A lysine, set on a strand beside a proline-bearing loop, was the landmark of the site on translation initiation factor 5A addressed in this study. Every structure and outcome described here was computed rather than measured.

Target sequence: METTVEEIKKCREGKFILIDNAPCKVTSLKISKPGKHGEAKARLEAVGIFDGQKRVIVKPAGHKVRIPIVIKKNAQVISISGDNAQLMDLEDYSMFETRIPDDLKGKVVEGGEVVIWKFGDYVMIKGVKA

Starting binder, a 67-residue minibinder: SEAYEREMQRLMDELYARVKALEARARREGWSEEELARRKRELEDEYTRKGRDALHAEERRQRAAAQ

Predicted starting complex, target first:
Amino acid sequence: METTVEEIKKCREGKFILIDNAPCKVTSLKISKPGKHGEAKARLEAVGIFDGQKRVIVKPAGHKVRIPIVIKKNAQVISISGDNAQLMDLEDYSMFETRIPDDLKGKVVEGGEVVIWKFGDYVMIKGVKA
Amino acid sequence: SEAYEREMQRLMDELYARVKALEARARREGWSEEELARRKRELEDEYTRKGRDALHAEERRQRAAAQ
């Protein structure tokens, strides 16, 4: 999975980061300093995007974390089977399957077009195109 | 919850106190920068584990309260 590097103190709520090689979305960042001479520490809380597990890390505010490079693409819905959609990447015609998010059920239809986000081999549907 | 936030703040205060003590010992005993950095990382990893334990305990309490 391709990544960049960022200081943990810049990883505000909503940002994607890797914790233990898992892509996570930050839910809380708190920076504290113990006095005028102490090193600032960060407490970061996040939820795994694909496993739903809550995580916390405690590190210096300047600690470097890996940021996954998210690739945004368009795909066509080829078929729907239960809660899953089979999709075709509109650039390279590769085929893949992923779960339809609950908030997009009823909006994702066969033959329709969706916006997807790729995190290495992981794929999520982020929205539908009009 | 408020209880979870108080526990997390207590853990952070404790970490800072232990880091400060470690730094003082390093100066007194003449540790290399590399040795001090290694021991600081060990403390940070310990408190990451403690923070995760506190988070999981809070999740269990919330699930139990919802039943």

That lysine, the target's K41, met both binder helices. The first helix laid M12 and Y16 against it, while the second offered it a salt bridge from E44 and ran along the target's strand from K54 to P60.

In the first trial, E44K presumably made the binder far inferior to the starting design. The glutamate had paired with the target's K41 and rested on its P60, and the variant had no dependable pose. Reversing the charge probably turned attraction into repulsion.

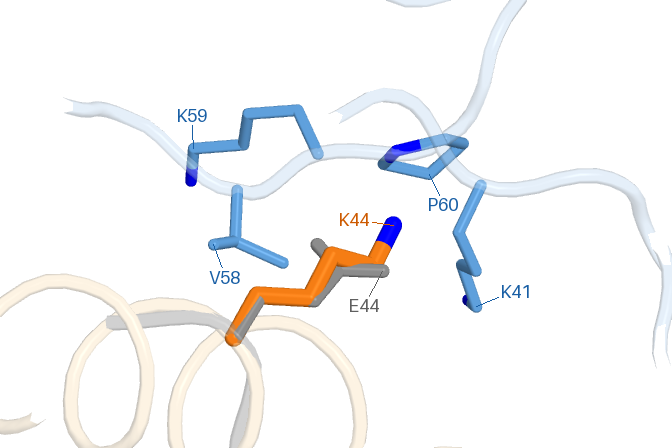
E44K laid onto the earlier pose near the target's K41 and P60, with the old side chain gray, the new one orange and target residues blue. Only one of the repeated predictions is pictured each time, with dashes for its possible hydrogen bonds; a bond that most other predictions lack is treated as absent in the text.

The second trial combined M8Q and E44W, which by the model's account greatly diminished binding. M8 had lain against the target's R43, and tryptophan could not replace the charge that E44 offered the target's K41. No reliable pose emerged, and either swap could have been responsible.

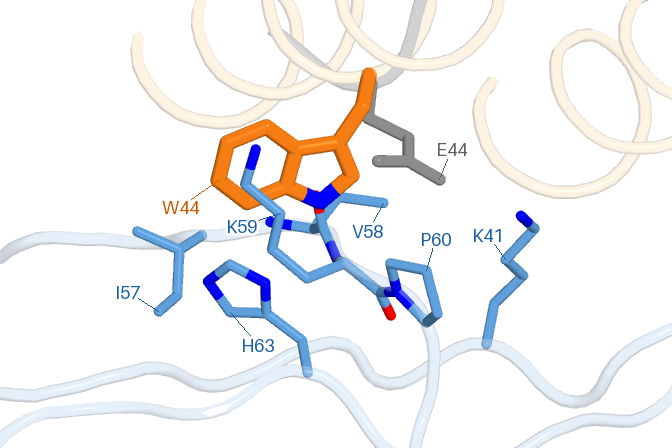
E44W laid onto the earlier pose beside the target's K41, P60 and H63.

In the third trial, E42A with E44D was predicted to be beneficial for binding, and both swaps were kept. Binder position 42 made no lasting contact before or after. D44 preserved the salt bridge to the target's K41 and leaned on that lysine instead of P60. A shorter acid may have suited the spacing, although helix-favoring alanine could also have helped.

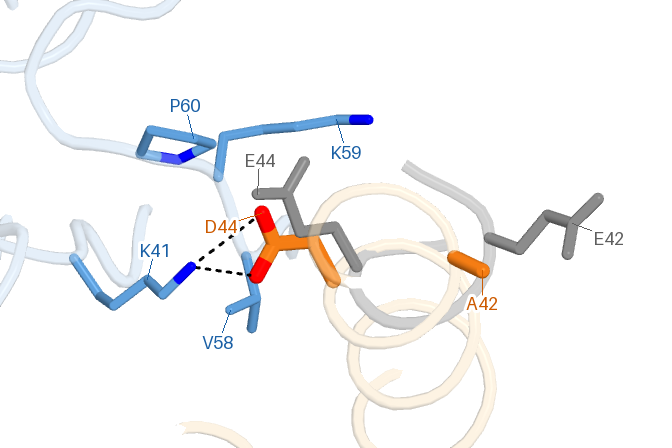
E44D and E42A, shown with the target's K41, V58, K59 and P60.

The fourth trial, M12S with D45E, was a strongly affinity-reducing change in the model. M12 had covered the target's R43 and V58, and D45 had paired with its K59. The variant could not be placed with confidence. Serine offers little nonpolar surface and glutamate repositions the charge, but their effects were not separated.

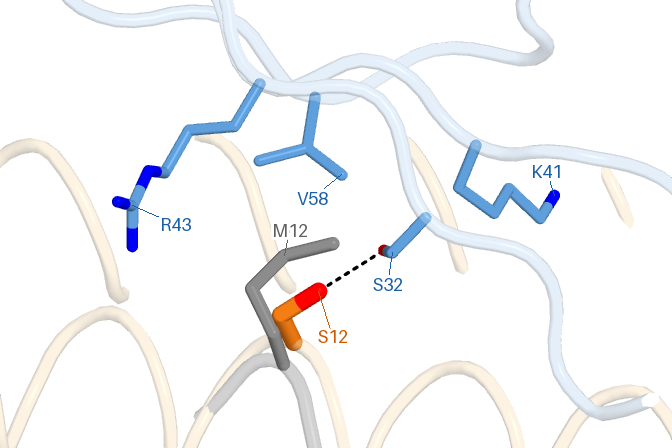
M12S beside the target's S32, K41, R43 and V58.

With T48I, in the fifth trial, predicted binding weakened sharply. The threonine had touched the target's I57 and hydrogen-bonded to the backbone of its V58. Isoleucine is similarly branched but has no hydroxyl, so the loss of a dependable pose suggested that this polar link to the strand mattered.

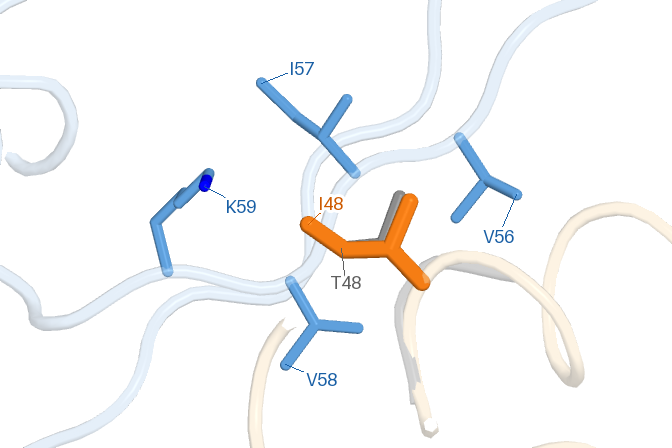
T48I laid onto the earlier pose along the target's V56 to K59.

In the sixth trial, L15R presumably left the binder far below the best design so far. L15 had only grazed the target's V58, yet no reliable pose survived its replacement. So slight a contact explained little, though a long cation may have been unwelcome near the target's K41.

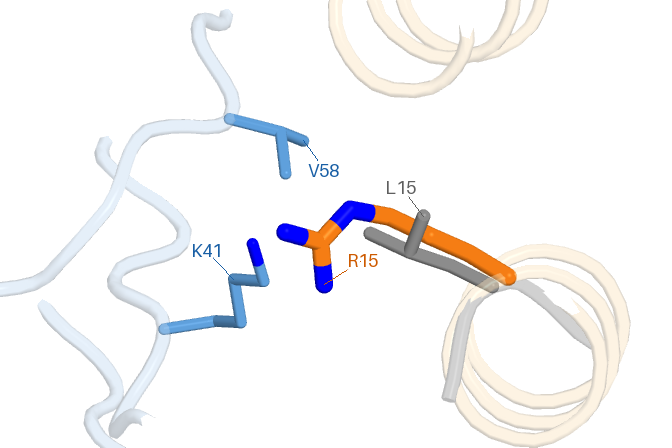
L15R laid onto the earlier pose near the target's K41 and V58.

The seventh trial, Y16W, likely enhanced binding according to the model, and was carried forward. Tyrosine had hydrogen-bonded to the side chain and backbone of the target's S32 and rested on S32, P34 and K41. Tryptophan gave up the backbone bond but kept the other, and spread across the target's K33, P34, A40 and K41. The binder's L15 also settled against that lysine. Broader coverage of the loop plausibly accounted for the gain.

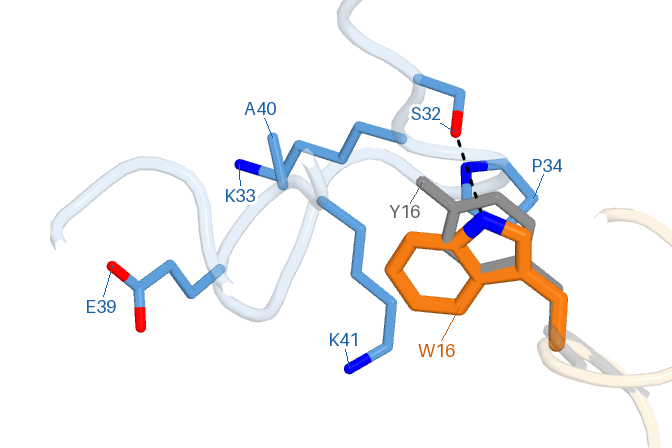
Y16W beside the target's S32, K33, P34, A40 and K41.

In the eighth trial, L15Y with D44E was predicted to be highly detrimental. Both original residues had engaged the target's K41, leucine by nonpolar contact and aspartate by charge, and the variant had no trustworthy pose. Glutamate had been accommodated in the starting design, which cast some suspicion on the bulky tyrosine without isolating it.

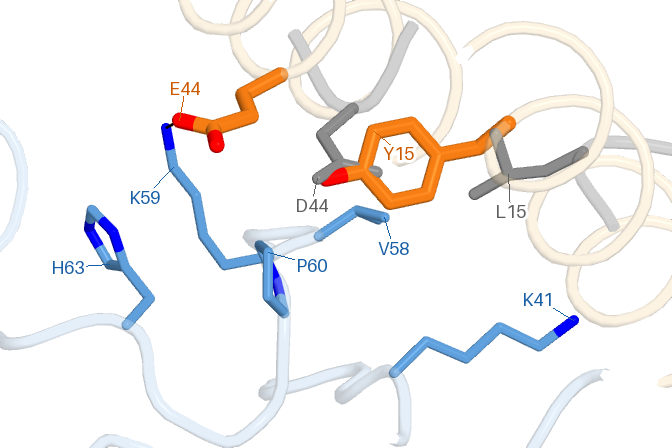
D44E and L15Y around the target's K41, V58 and P60.

The ninth trial, W16L with G51A, was an affinity-enhancing change in the model, and both swaps joined the best design so far. Leucine surrendered the hydrogen bond to the target's S32 but lay against S32, P34 and K41. Alanine pressed on the target's V56, which glycine had scarcely reached. The binder's M12 gained contact with the target's S32 and K41, and its L55 with V56, while its E5 lost a salt bridge to the target's K30. Closer nonpolar fit may have outweighed the polar losses, though neither swap could be credited alone.

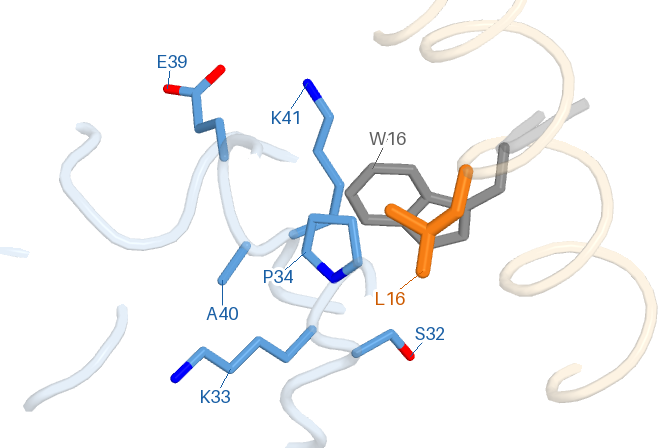
W16L beside the target's S32, P34 and K41.

With M12R and L16P, in the tenth trial, computed binding weakened greatly. The binder adopted another pose, with R12 brushing the target's Y93 to M95 and P16 resting on Y93. Arginine would have brought positive charge between the target's K41 and R43, and proline disrupts helices, so either could have undone the original fit.

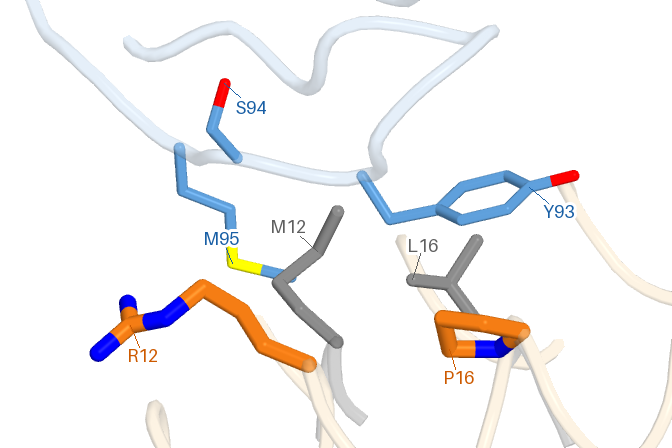
M12R and L16P near the target's Y93, S94 and M95, with the old binder laid onto the new pose.

In the eleventh trial, E5P with A51V presumably made the binder much poorer than the best design so far. Proline forfeited the salt bridge from E5 to the target's R43. Valine reached the target's V58 as well as V56, and the binder's K40 paired with the target's E39, but its L55 left the target's R55. The lost charge pair, or the poor helix-forming tendency of either newcomer, may have outweighed the added contacts.

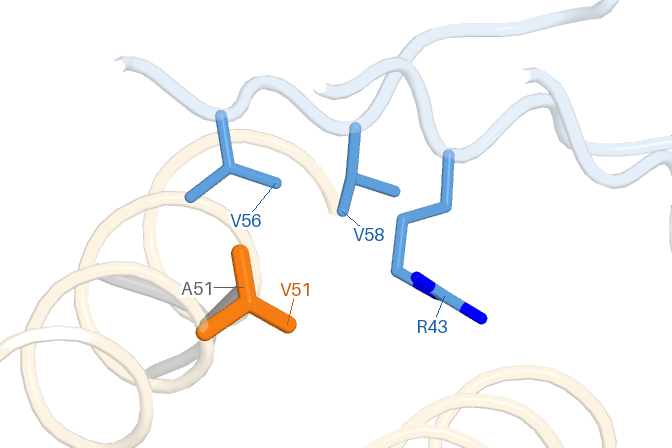
A51V beside the target's R43, V56 and V58.

The twelfth trial paired L15Q with A51L and, by the model's account, severely diminished binding. No dependable pose remained. Glutamine put a polar group where leucine had touched the target's K41, while the new leucine may have crowded the target's V56, where alanine had fitted.

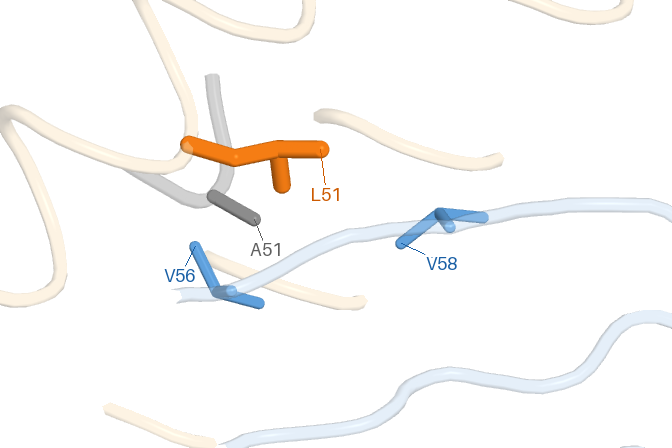
A51L beside the target's V56 and V58.

In the thirteenth trial, R52T was predicted to be very detrimental. Arginine had formed a salt bridge with the target's D20, rested on its V56 and hydrogen-bonded to that valine's backbone. Threonine kept the backbone bond and touched the target's R55, but lost D20. The pose shifted, with the binder's D44 gaining a salt bridge to the target's K59 and its D13 one to K41. Arginine's reach and charge had apparently helped hold the binder in register.

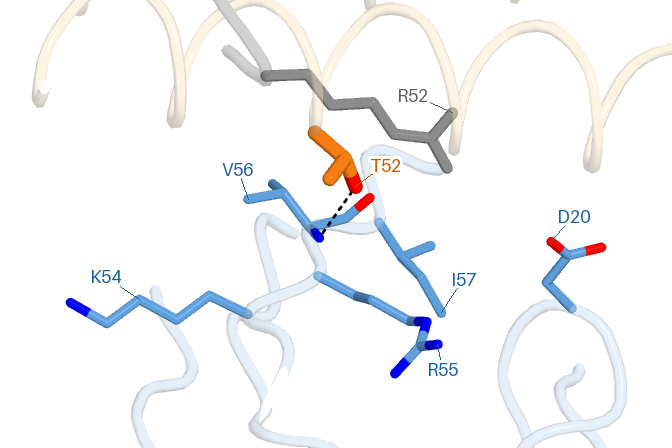
R52T beside the target's D20, R55 and V56.

The fourteenth trial, M12I with D44F, was a strongly affinity-reducing change in the model. Both positions abandoned the target's K41 in a different pose, I12 meeting the target's Q76 and M88, and F44 a patch including its I78 and F96. These new contacts evidently did not make up for leaving the original site.

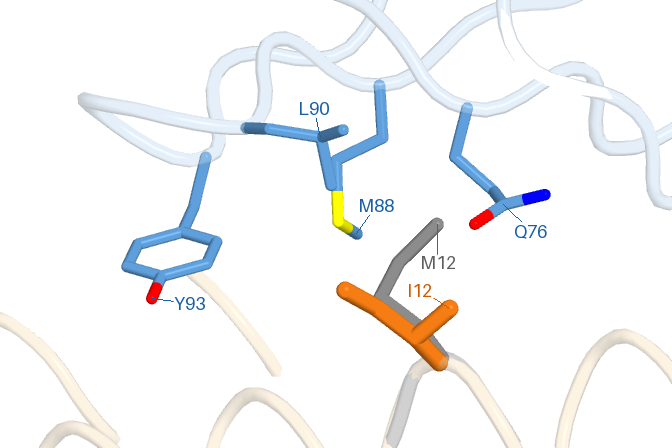
M12I near the target's Q76 and M88, with the old binder laid onto the new pose.

With M8D and T48I, in the fifteenth trial, predicted binding fell steeply and no reliable pose was found. Aspartate replaced the methionine lying on the target's R43, and isoleucine again removed the hydroxyl beside the target's V58. Since T48I alone had been similarly costly, little could be inferred about M8D.

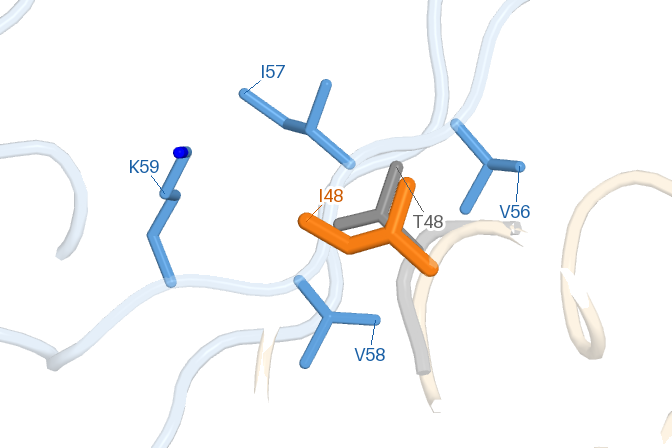
T48I laid onto the earlier pose beside the target's I57 and V58.

In the sixteenth trial, D44L presumably made the binder far inferior to the best design so far. Aspartate had paired with the target's K41 and by then also touched its P60. Leucine has a similar shape without the charge, so the absence of a dependable pose pointed to the salt bridge as the important feature.

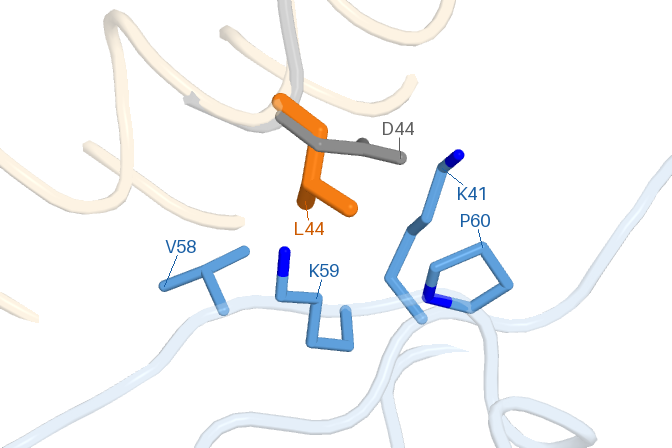
D44L laid onto the earlier pose near the target's K41 and P60.

The seventeenth trial, M8G with E59Q, likely had little effect on modelled binding and was not kept. Glycine only skimmed the target's R43, and glutamine its K54, where both predecessors had made firmer contact. The binder's Y47 came to rest on the target's V58. Either the weakened contacts were dispensable or this new one compensated.

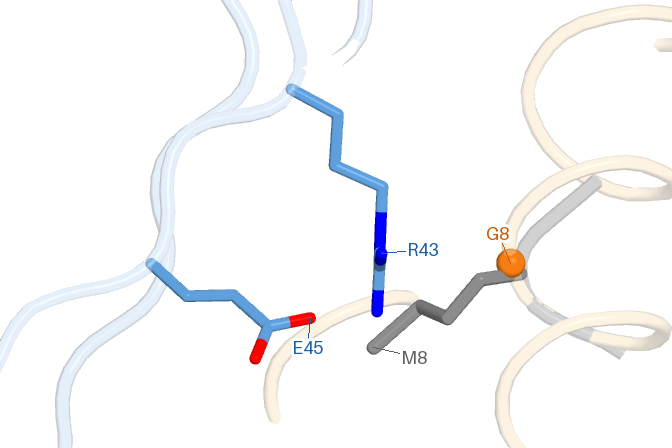
M8G beside the target's R43 and E45.

In the eighteenth trial, L16I was predicted to be about neutral, and leucine stayed. Isoleucine retained the target's S32 and P34 but lost K41, suggesting that this position need not touch the lysine while its neighbors did.

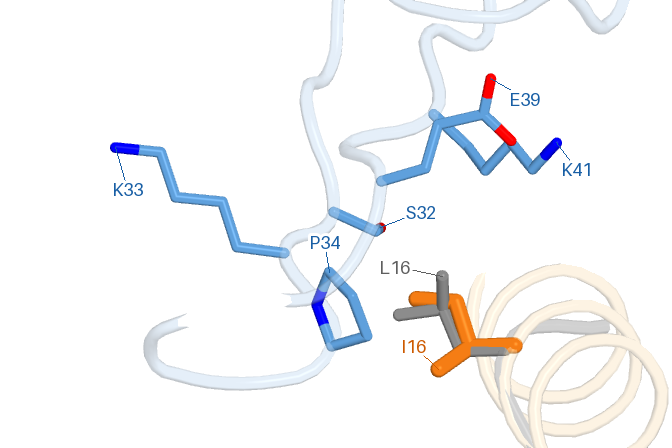
L16I beside the target's S32, P34 and K41.

The best design overall came from the ninth trial. It carried E42A, E44D, G51A and, by way of tryptophan, Y16L. Its interface was modelled with confidence, and it was predicted to bind far better than the start.

Final binder: SEAYEREMQRLMDELLARVKALEARARREGWSEEELARRKRALDDEYTRKARDALHAEERRQRAAAQ

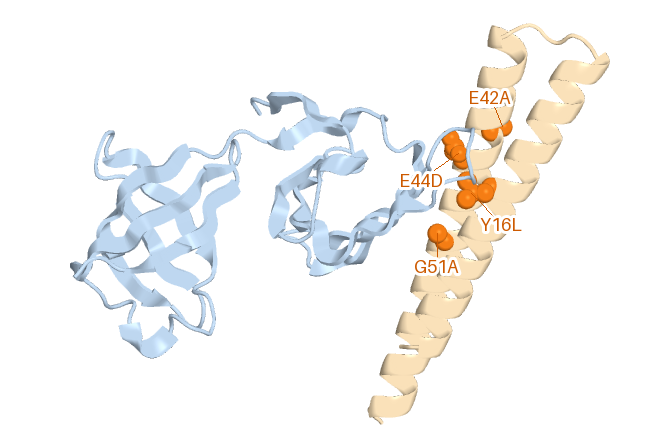
The final complex, with the target pale blue, the binder pale orange and side chains that differ from the start as orange spheres.

The predictions favored a binder that surrounded the target's K41, with an acid at position 44, aspartate in the best design, and the nonpolar M12 and L15 alongside. Position 16 suited a hydrophobic side chain against the target's S32 and P34, with leucine and isoleucine about equal. Along the target's strand, the model preferred threonine at 48 for the backbone of V58 and arginine at 52 for D20, and the best design fitted a small alanine at 51 against V56. The binder's E5 and D45 paired with the target's R43 and K59, though neither was tested alone, while positions 8 and 59 appeared more forgiving.

The predictions argued against a basic or nonpolar residue at 44, arginine at 15, removing the hydroxyl at 48 and trading away the long cation at 52. Less certainly, because these swaps came in pairs, they also disfavored proline in the first helix, replacing M12 and enlarging position 51 beyond alanine.